# A minibinder against enoyl-CoA hydratase, round by round

The target was enoyl-CoA hydratase from Chloroflexota.

Target sequence: MADQVQGIEVGHTASFSRTVTADEIQQFAQATGDTNPVHLDESYAAKTRFGHVIAHGMLSAGFVSAALGTQLAPHAVVMYLSQNLRFRAPVSPGDTLTATVTATALNVERSQVTLDTVVTNQDGTQVLTGDALVMVEAPKD

Starting binder sequence: SNNEEIEKKIKEIKKIIEVLKSPLRPLLKLDQTYQELAKKASGEDKEEIERILRELGRAILIIQKMIEFFQDAVEALEWLQ

Predicted structure:
């Protein structure tokens, strides 16, 4: 019998995918307060190294949160304990991002899962890499 | 020149990255399919599907870590210029 936490074994993978829109970037700016014009103003962004508006790096990390929170263990609560992120490529409006999380280690006694986390775009480019440590607990009856 | 040789190496590594990206999309689609099957399955069938999912997850992880390695190599070479 392989060790497991809430049905999660080493090698277990979950994913979340969605197309990033300009509306979603605007909503993220409103929600977080990150109103840097590189994300919102095409004229401003045209003068930067990016040449056009780009999504917030942390919006991409939100896709990892969605994969963990909604896909990894749908009948349980997944709580972040720690996370490492490396931002590797910019994200444009219209990009389809896929977050993939893969269990690499378990701590059964603590109900913890360590996962490799990556976000790729429609071209297969890794826009975000890293790892997460989470606790996974089913709600009480 | 050194810069020309570095650019040649960068192009070679980027070709490797593109080759590695090719299987990721079908593997991720297959993983999604097996995850849906696992929701509908029970007993021994579900256990077998979940075993396949673990194997798929390991394959996907290996490819992603290889891509990450080669991206790091490209970034290091770009730094030399």
């Amino acid at each position: 019998m392989a060790d497991q936490v809430q049905g999660i074994e080493v090698g277990h993978t979950a994913s979340f995918s969605r197309t990033v829109t300009a509306d979603e970037i605007q909503q993220f700016a409103q929600a977080t307060g990150d109103t840097n014009p590189v994300h919102l103003d095409e004229s401003y962004a045209a003068k930067t190294r990016f040449g056009h508006v780009i999504a917030h790096g942390m919006l991409s990390a939100g896709f990892v949160s969605a994969a963990l929170g909604t896909q990894l263990a749908p009948h349980a609560v997944v709580m972040y304990l720690s996370q490492n992120l490396r931002f590797r490529a910019p994200v444009s409006p219209g990009d389809t991002l896929t977050a993939t999380v893969t269990a690499t280690a378990l701590n059964v006694e603590r109900s913890q899962v360590t996962l490799d986390t990556v976000v790729t775009n429609q071209d297969g480019t890794q826009v975000l890499t890293g790892d997460a440590l989470v606790m996974v607990e089913a709600p009480k009856d | 020149s050194n810069n020309e040789e570095i650019e040649k190496k960068i192009k070679e590594i980027k070709k490797i990255i593109e080759v590695l990206k090719s299987p990721l999309r079908p593997l991720l689609k297959l993983d999604q399919t097996y995850q849906e099957l696992a929701k509908k399955a029970s007993g021994e069938d579900k256990e077998e599907i979940e075993r396949i999912l673990r194997e798929l997850g390991r394959a996907i992880l290996i490819i992603q870590k290889m891509i990450e390695f080669f991206q790091d190599a490209v970034e290091a070479l770009e730094w030399l210029q």

Every structure and every effect on binding described here was computed by a predictive model, and none was measured.

## Contacts along the two helices

Round 1 changed the binder's Gln35 to Leu and Asp72 to Glu. Gln35, on helix 1, had hydrogen-bonded to the backbone of target Thr13, while Asp72, on helix 2, had formed salt bridges with target Arg86 and Arg88. Computed binding went down, so the starting design remained the parent, the best design so far and the base for further mutations. The variant could not be placed reliably on the target. Leucine's side chain cannot hydrogen-bond, which may have mattered, but that mutation was never tested alone.

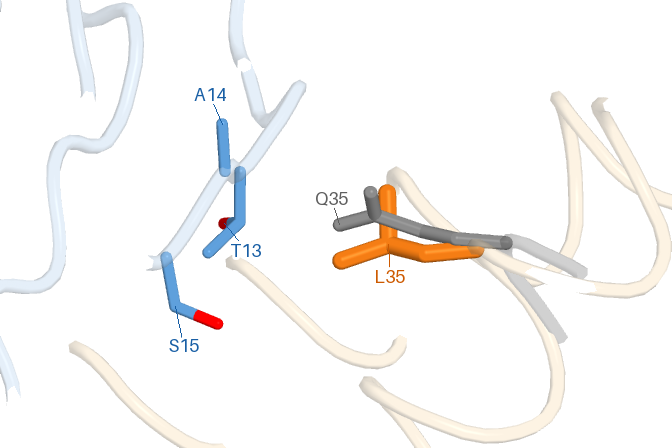
Gln35 to Leu, overlaid on the parent's pose, with the old side chain gray, the new one orange, and target Thr13, Ala14 and Ser15 blue. In every panel, a dashed line is a polar contact in that particular model; some don't hold up in repeat predictions, and the text doesn't count them.

Round 2 paired Lys21 to Glu with Gln32 to Met on helix 1. Lys21 had rested against target Gly124 and hydrogen-bonded to Thr125 in the same loop, whereas Gln32 only grazed target Ser15. The variant was a poorer predicted binder, had no dependable pose, and was dropped. Glutamate might have been repelled by the nearby target Asp123, though either mutation could have been responsible.

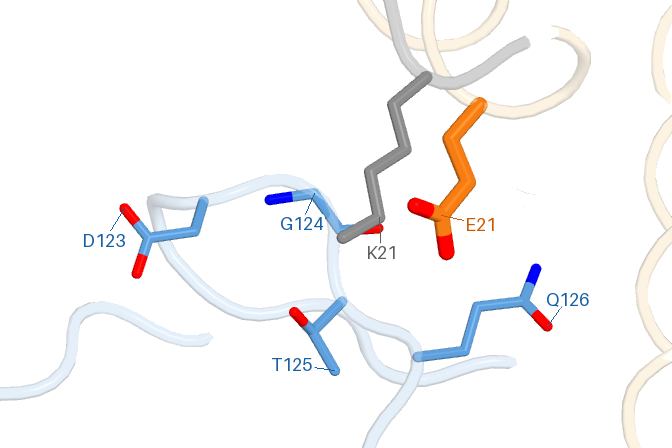
Lys21 to Glu beside target Asp123, Gly124, Thr125 and Gln126.

In round 3 the mutation was Glu68 to Asn, on helix 2, where the glutamate had formed a salt bridge with target Arg88 and lain against target Thr129. It was predicted to weaken binding and was not kept. The binder's position became uncertain, plausibly because the shorter, neutral asparagine could not replace the charge pairing with the arginine.

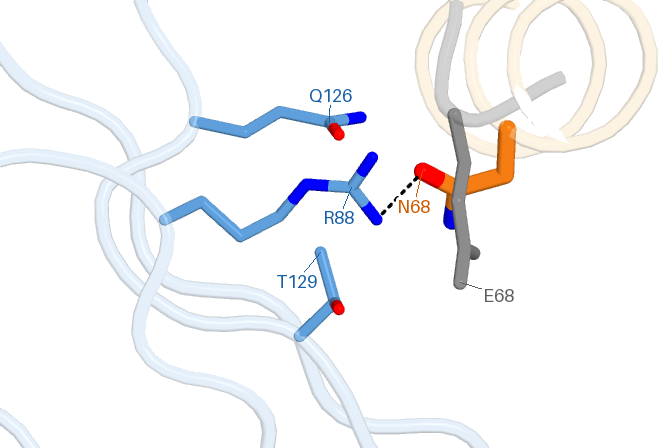
Glu68 to Asn with target Arg88, Gln126 and Thr129.

Round 4 changed Lys65 to Met and Asp72 to Ala, both on helix 2. Lys65 had been salt-bridged to target Asp116, and Asp72 to target Arg86 and Arg88. This design underperformed in silico and was set aside. No trustworthy pose emerged, but neither new side chain could form a salt bridge, so lost charge pairing was a reasonable suspect.

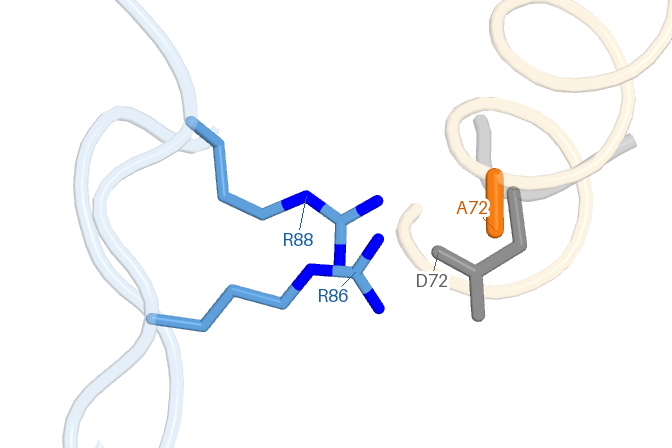
Asp72 to Ala, overlaid on the parent's pose, with target Arg86 and Arg88.

## The strands around target Thr13 and Val118

Round 5 changed Asp31 to Leu on helix 1, where the aspartate had made only glancing contact with target Thr13. Computed binding went up sharply, and the variant became the parent. Leu31 settled against Thr13. Further along the helix, Gln35 traded its hydrogen bond to the Thr13 backbone for bonds to the backbone of target Ser15 and to target Gln71, which binder Lys39 now also reached. Shielding a charged group from water is costly without a good partner, so a nonpolar residue probably suited this strand better.

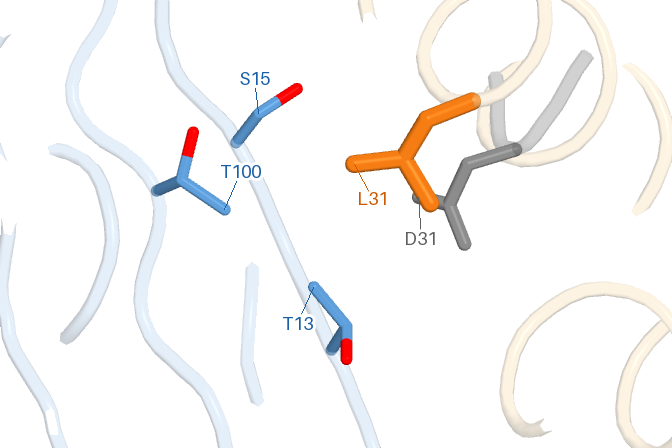
Asp31 to Leu facing target Thr13, Ser15 and Thr100.

Round 6 tried Gln64 to Lys on helix 2. The glutamine had leaned on target Val118 and made hydrogen bonds, including through backbone, with target Gln126. The result was a far poorer predicted binder and was discarded. With no reliable pose, the cause could only be inferred: an amide both donates and accepts hydrogen bonds, whereas lysine's side chain only donates and would bring a charge against the nonpolar valine.

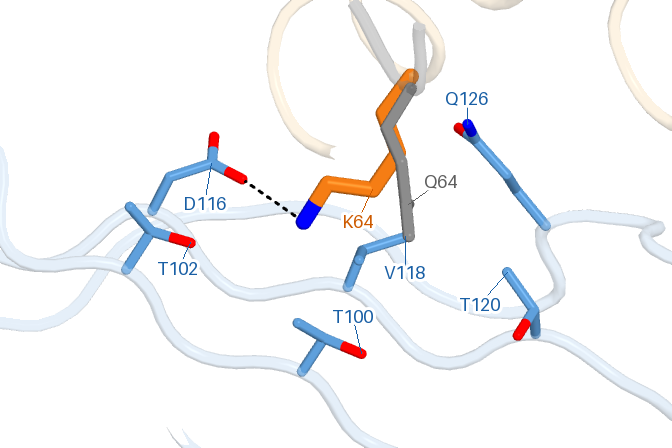
Gln64 to Lys among target residues including Asp116, Val118, Thr120 and Gln126.

Round 7 combined Lys39 to Leu on helix 1 with Arg54 to Glu on helix 2. Lys39 had hydrogen-bonded to target Gln71, and Arg54 had lain over target Glu9 and Gly11, forming a salt bridge with Glu9. Computed binding fell steeply, and the parent stayed. The variant had no well-defined placement. Repulsion between Glu54 and target Glu9 was one possible cause, and loss of the lysine's hydrogen bond was another.

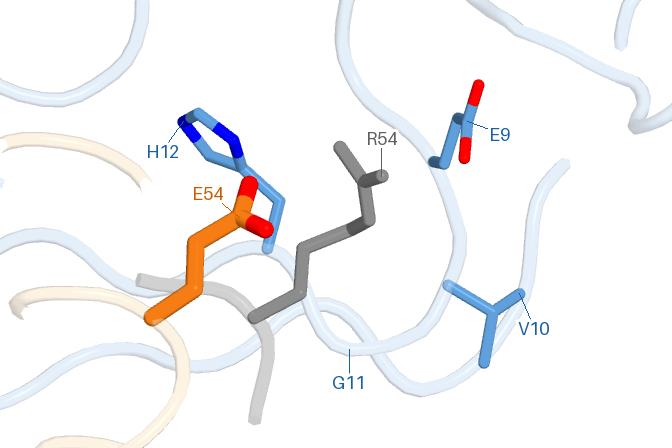
Arg54 to Glu near target Glu9, Val10, Gly11 and His12.

Round 8 changed Leu31 to Ala, shortening the side chain that sat on target Thr13. Predicted binding was essentially unchanged, and leucine was retained. Ala31 made no persistent contact, but binder Leu53 now met Thr13 and binder Leu28 met target Thr100. This suggested that the gain in round 5 owed more to removing aspartate than to adding leucine's bulk.

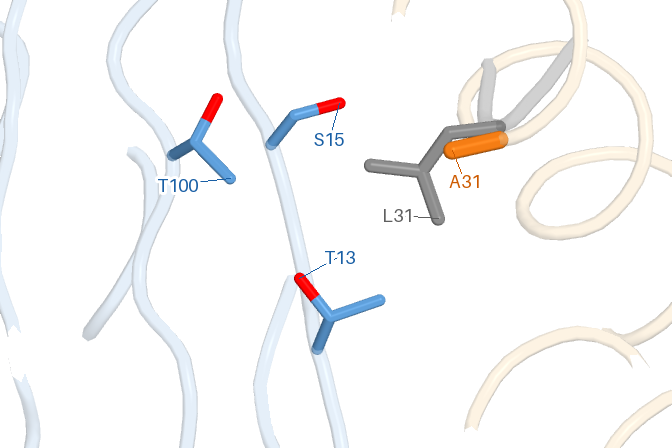
Leu31 to Ala with target Thr13, Ser15 and Thr100.

Round 9 brought Arg25 to His and Leu31 to Asn, both on helix 1. Arg25 had only brushed target Gln122 and Asp123, while Leu31 had covered target Thr13. The pair underperformed badly in silico and was rejected. His25 found no lasting partner, and Asn31 hardly reached Thr13. Binder Glu68 gained a hydrogen bond to target Thr129, but Gln35 returned to the Thr13 backbone and the hydrogen bonds acquired in round 5 disappeared. That reversal pointed toward the polar residue at position 31, although the histidine could not be excluded.

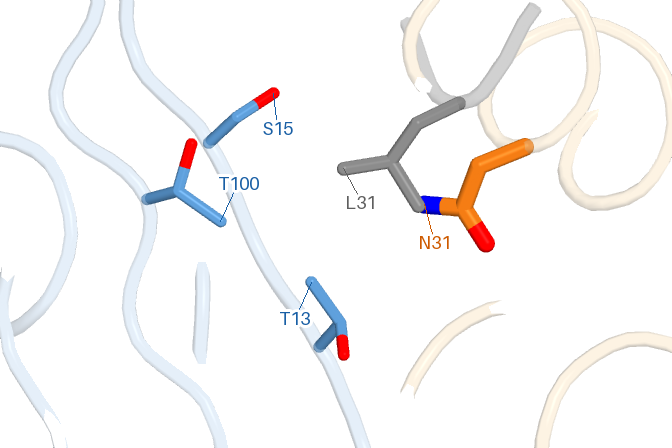
Leu31 to Asn opposite target Thr13, Ser15 and Thr100.

## The loops around target Gly124 and Val10

Round 10 changed Arg25 to Met alone, replacing the side chain that skimmed target Gln122 and Asp123. This was a better predicted binder and took over as the parent. Met25 nestled against target Gln122 and Gly124, and binder Leu28 came into contact with target Thr120. A flexible, uncharged side chain probably lay along this loop more readily than the strongly hydrated arginine, especially where glycine left the backbone accessible.

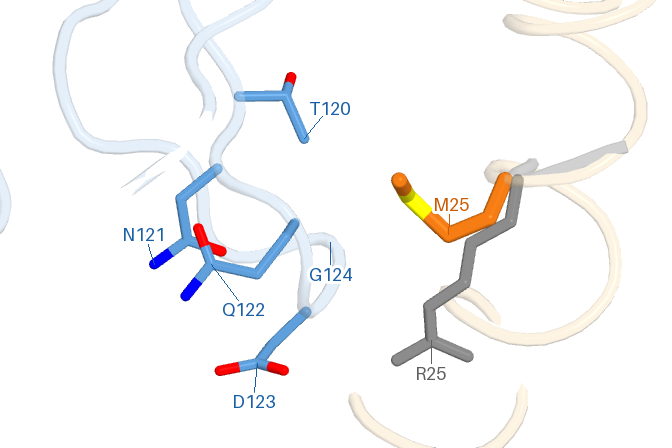
Arg25 to Met alongside target Thr120 through Gly124.

Round 11 changed Arg58 to Met and Gln64 to Asn on helix 2. Arg58 had hydrogen-bonded to the backbone of target Val10, while Gln64 had touched target Val118 and hydrogen-bonded to target Thr120 and Gln126. The variant outperformed the parent in silico, and both mutations were carried forward. Met58 lay against target Gly11, and Asn64 kept the Val118 and Gln126 contacts without the bond to Thr120. Binder Arg54 also reached target His12, and binder Glu68 no longer sat close to the like-charged target Asp116. The helix may have seated more comfortably, but neither mutation could be credited alone.

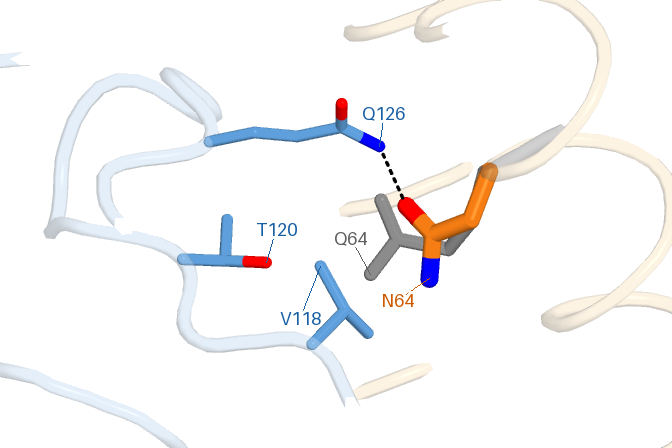
Gln64 to Asn with target Val118, Thr120 and Gln126.

## Along helix 2

Round 12 changed Leu56 to Ile, at a binder position with no consistent target contact. Computed binding held level, and the parent was kept. Isoleucine did not engage the target either, so this conservative swap probably left the interface undisturbed.

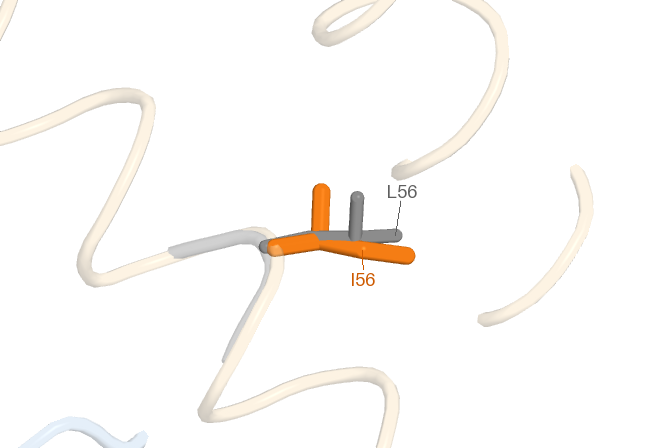
Leu56 to Ile, with no target residue near enough to draw.

Round 13 tested Asp72 to Glu by itself, at the position salt-bridged to target Arg86 and Arg88. It made no clear difference to predicted binding and was not adopted. Glu72 lost the pairing with Arg86 but lay along Arg88 and kept that salt bridge. Either acid therefore seemed adequate, which cast suspicion on Gln35 to Leu in round 1, although the parent had changed since then.

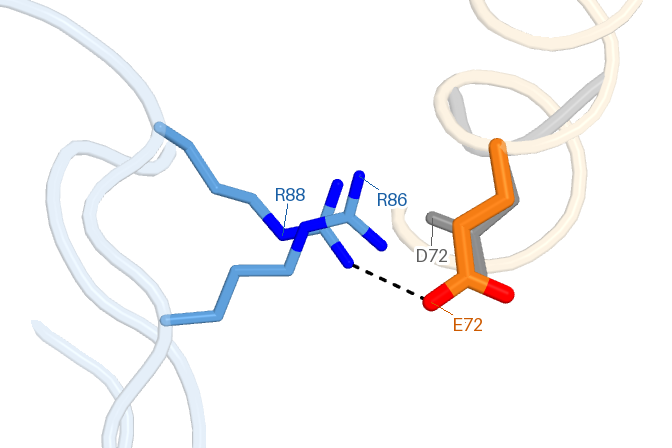
Asp72 to Glu beside target Arg86 and Arg88.

Round 14 changed Leu61 to Val and the binder's own Gln71 to Leu. Leu61 had pressed against target Asp116, and Gln71 had scarcely met target Arg88. Together they were predicted to weaken binding greatly, and both were dropped. Val61 touched target Thr102 and Asp116, and Leu71 rested on Arg88. Elsewhere, binder Glu68 moved close to the like-charged Asp116, while binder Met25, Leu28 and Gln35 lost their respective contacts with target Gln122, Thr120 and Ser15. The new local packing may have shifted the binder at the expense of helix 1.

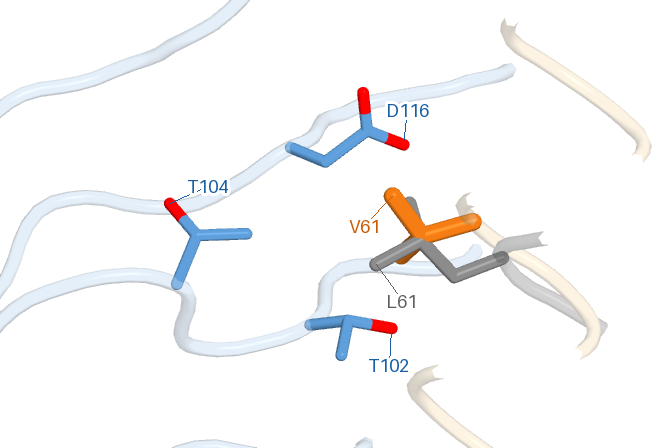
Leu61 to Val with target Thr102, Thr104 and Asp116.

Round 15 changed Gly57 to Ile, where the glycine had lightly touched target Gly11, Thr13 and Thr102. Computed binding dropped a long way, leaving the parent in place. The variant could not be positioned with confidence. Because even glycine was within reach of the target, a bulky branched side chain probably had no room.

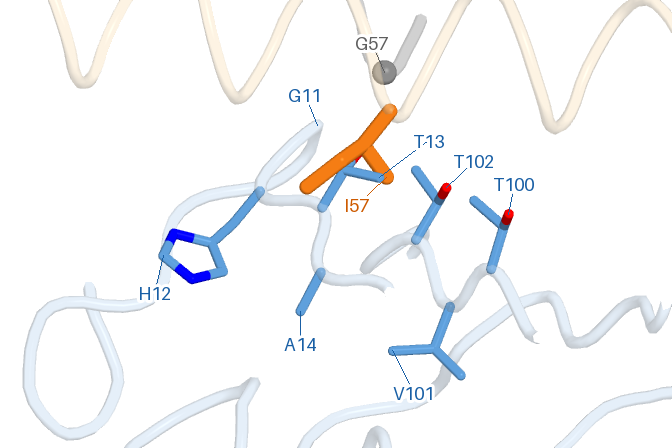
Gly57 to Ile, overlaid on the parent's pose, with target Gly11 through Ala14 and Thr100 through Thr102.

Round 16 combined Arg51 to Lys with Leu61 to Val. Arg51 had no regular partner on the target, and Leu61 had lain on target Asp116. The design was a poorer predicted binder and was not kept. Lys51 remained unengaged, and Val61 again met target Thr102 and Asp116. Binder Gln35 gained a bond to the target Thr13 backbone, but Met25 left target Gln122 and Gly124, and Leu28 left target Thr120. The resemblance to round 14 implicated valine, which is shorter than leucine and less suited to helices, though it was never tested alone.

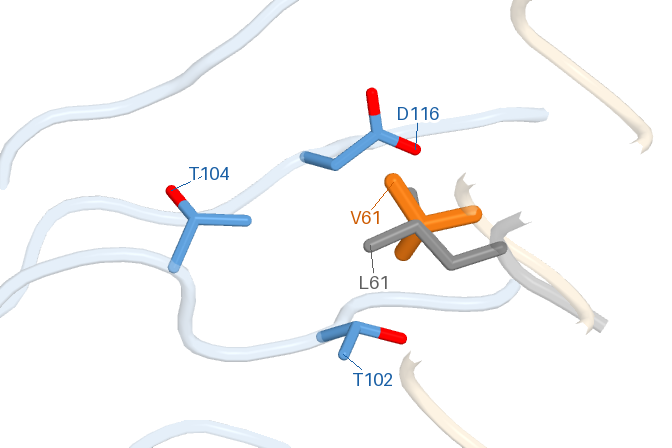
Leu61 to Val facing target Thr102, Thr104 and Asp116.

## Opposite target Gln71, Thr13 and Asp116

Round 17 changed Lys39 to Gln, at the helix 1 position hydrogen-bonded to target Gln71. The variant matched the parent in silico, and lysine stayed. Gln39 bonded to the same partner, suggesting that a positive charge was unnecessary here.

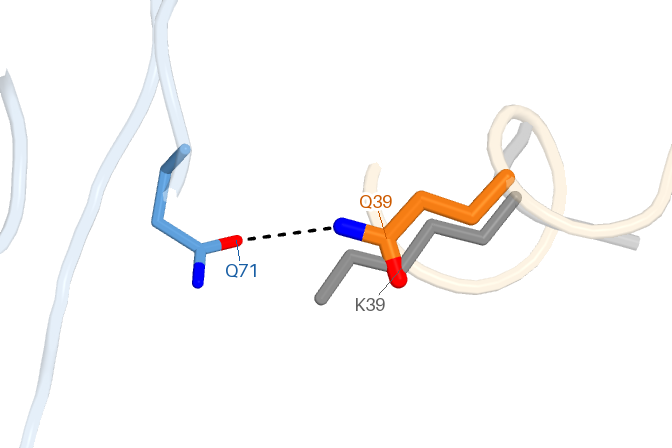
Lys39 to Gln next to target Gln71.

Round 18 changed Leu31 to Phe, enlarging the side chain on target Thr13. Computed binding stayed about the same, so the parent stood. The ring spread across target Thr13, Ala14 and Ser15, but binder Arg54 lost its hold on target Glu9 and Gly11, salt bridge included, and binder Glu68 approached target Asp116. These gains and losses may have cancelled. As with alanine, nonpolar character seemed to count for more than size.

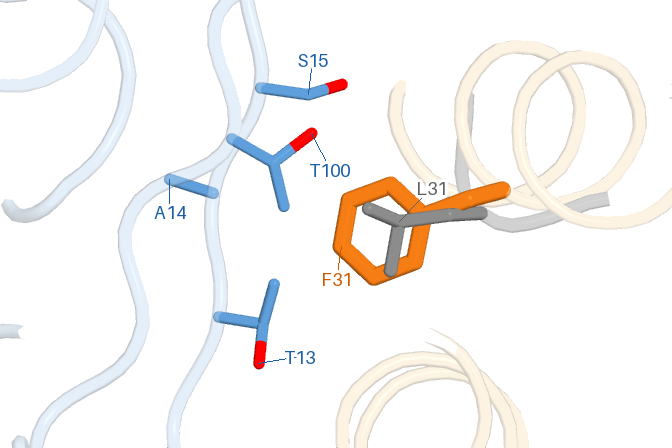
Leu31 to Phe with target Thr13, Ala14, Ser15 and Thr100.

Round 19 changed Lys65 to Asn on helix 2, replacing the salt-bridge partner of target Asp116. Predicted binding was little affected, and the mutation was not taken up. Asn65 made only faint contact with Asp116, so that salt bridge appeared dispensable in this parent. This hinted that Asp72 to Ala had mattered more in round 4, albeit in a different background.

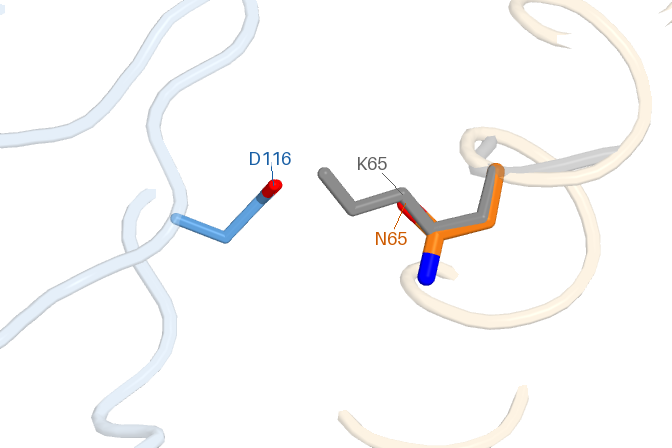
Lys65 to Asn beside target Asp116.

## The whole interface

The best design was the one from round 11, carrying Arg25 to Met, Asp31 to Leu, Arg58 to Met and Gln64 to Asn. It was a far better predicted binder than the starting design, and its interface was modelled with confidence.

Final binder sequence: SNNEEIEKKIKEIKKIIEVLKSPLMPLLKLLQTYQELAKKASGEDKEEIERILRELGMAILIINKMIEFFQDAVEALEWLQ

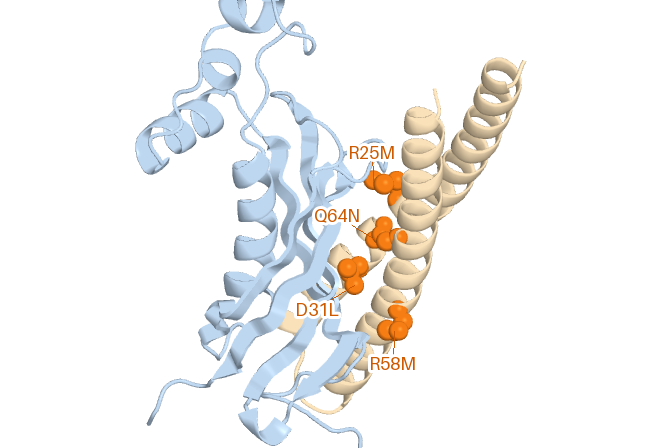
The final complex, with the target pale blue, the binder pale orange and the side chains that differ from the start as orange spheres.

On helix 1, the predictions favored a nonpolar residue at position 31 opposite target Thr13, with Ala, Leu and Phe performing alike, and methionine at 25 against target Gln122 and Gly124. Lys21 held the same loop, Leu28 met target Thr120, and Gln35 bonded to target Ser15 and Gln71. Either Lys or Gln served at 39.

On helix 2, they favored glycine at 57, leucine at 61, and Met58 together with Asn64, whose amide suited the site by target Val118 and Gln126. Arg54 faced target Glu9, and Ile67 rested on Gln126. The acids Glu68, Asp72 and Glu75 complemented the patch formed by target Arg86 and Arg88, with Glu also tolerated at 72.

The clearest predicted liabilities were aspartate at 31, bulk at 57, lysine at 64 and asparagine in place of the acid at 68. With less certainty, because they came in paired mutations, the predictions also disfavored charge reversal at 21 or 54, Asn at 31, Leu at 35 or 39, Val at 61 and Ala at 72.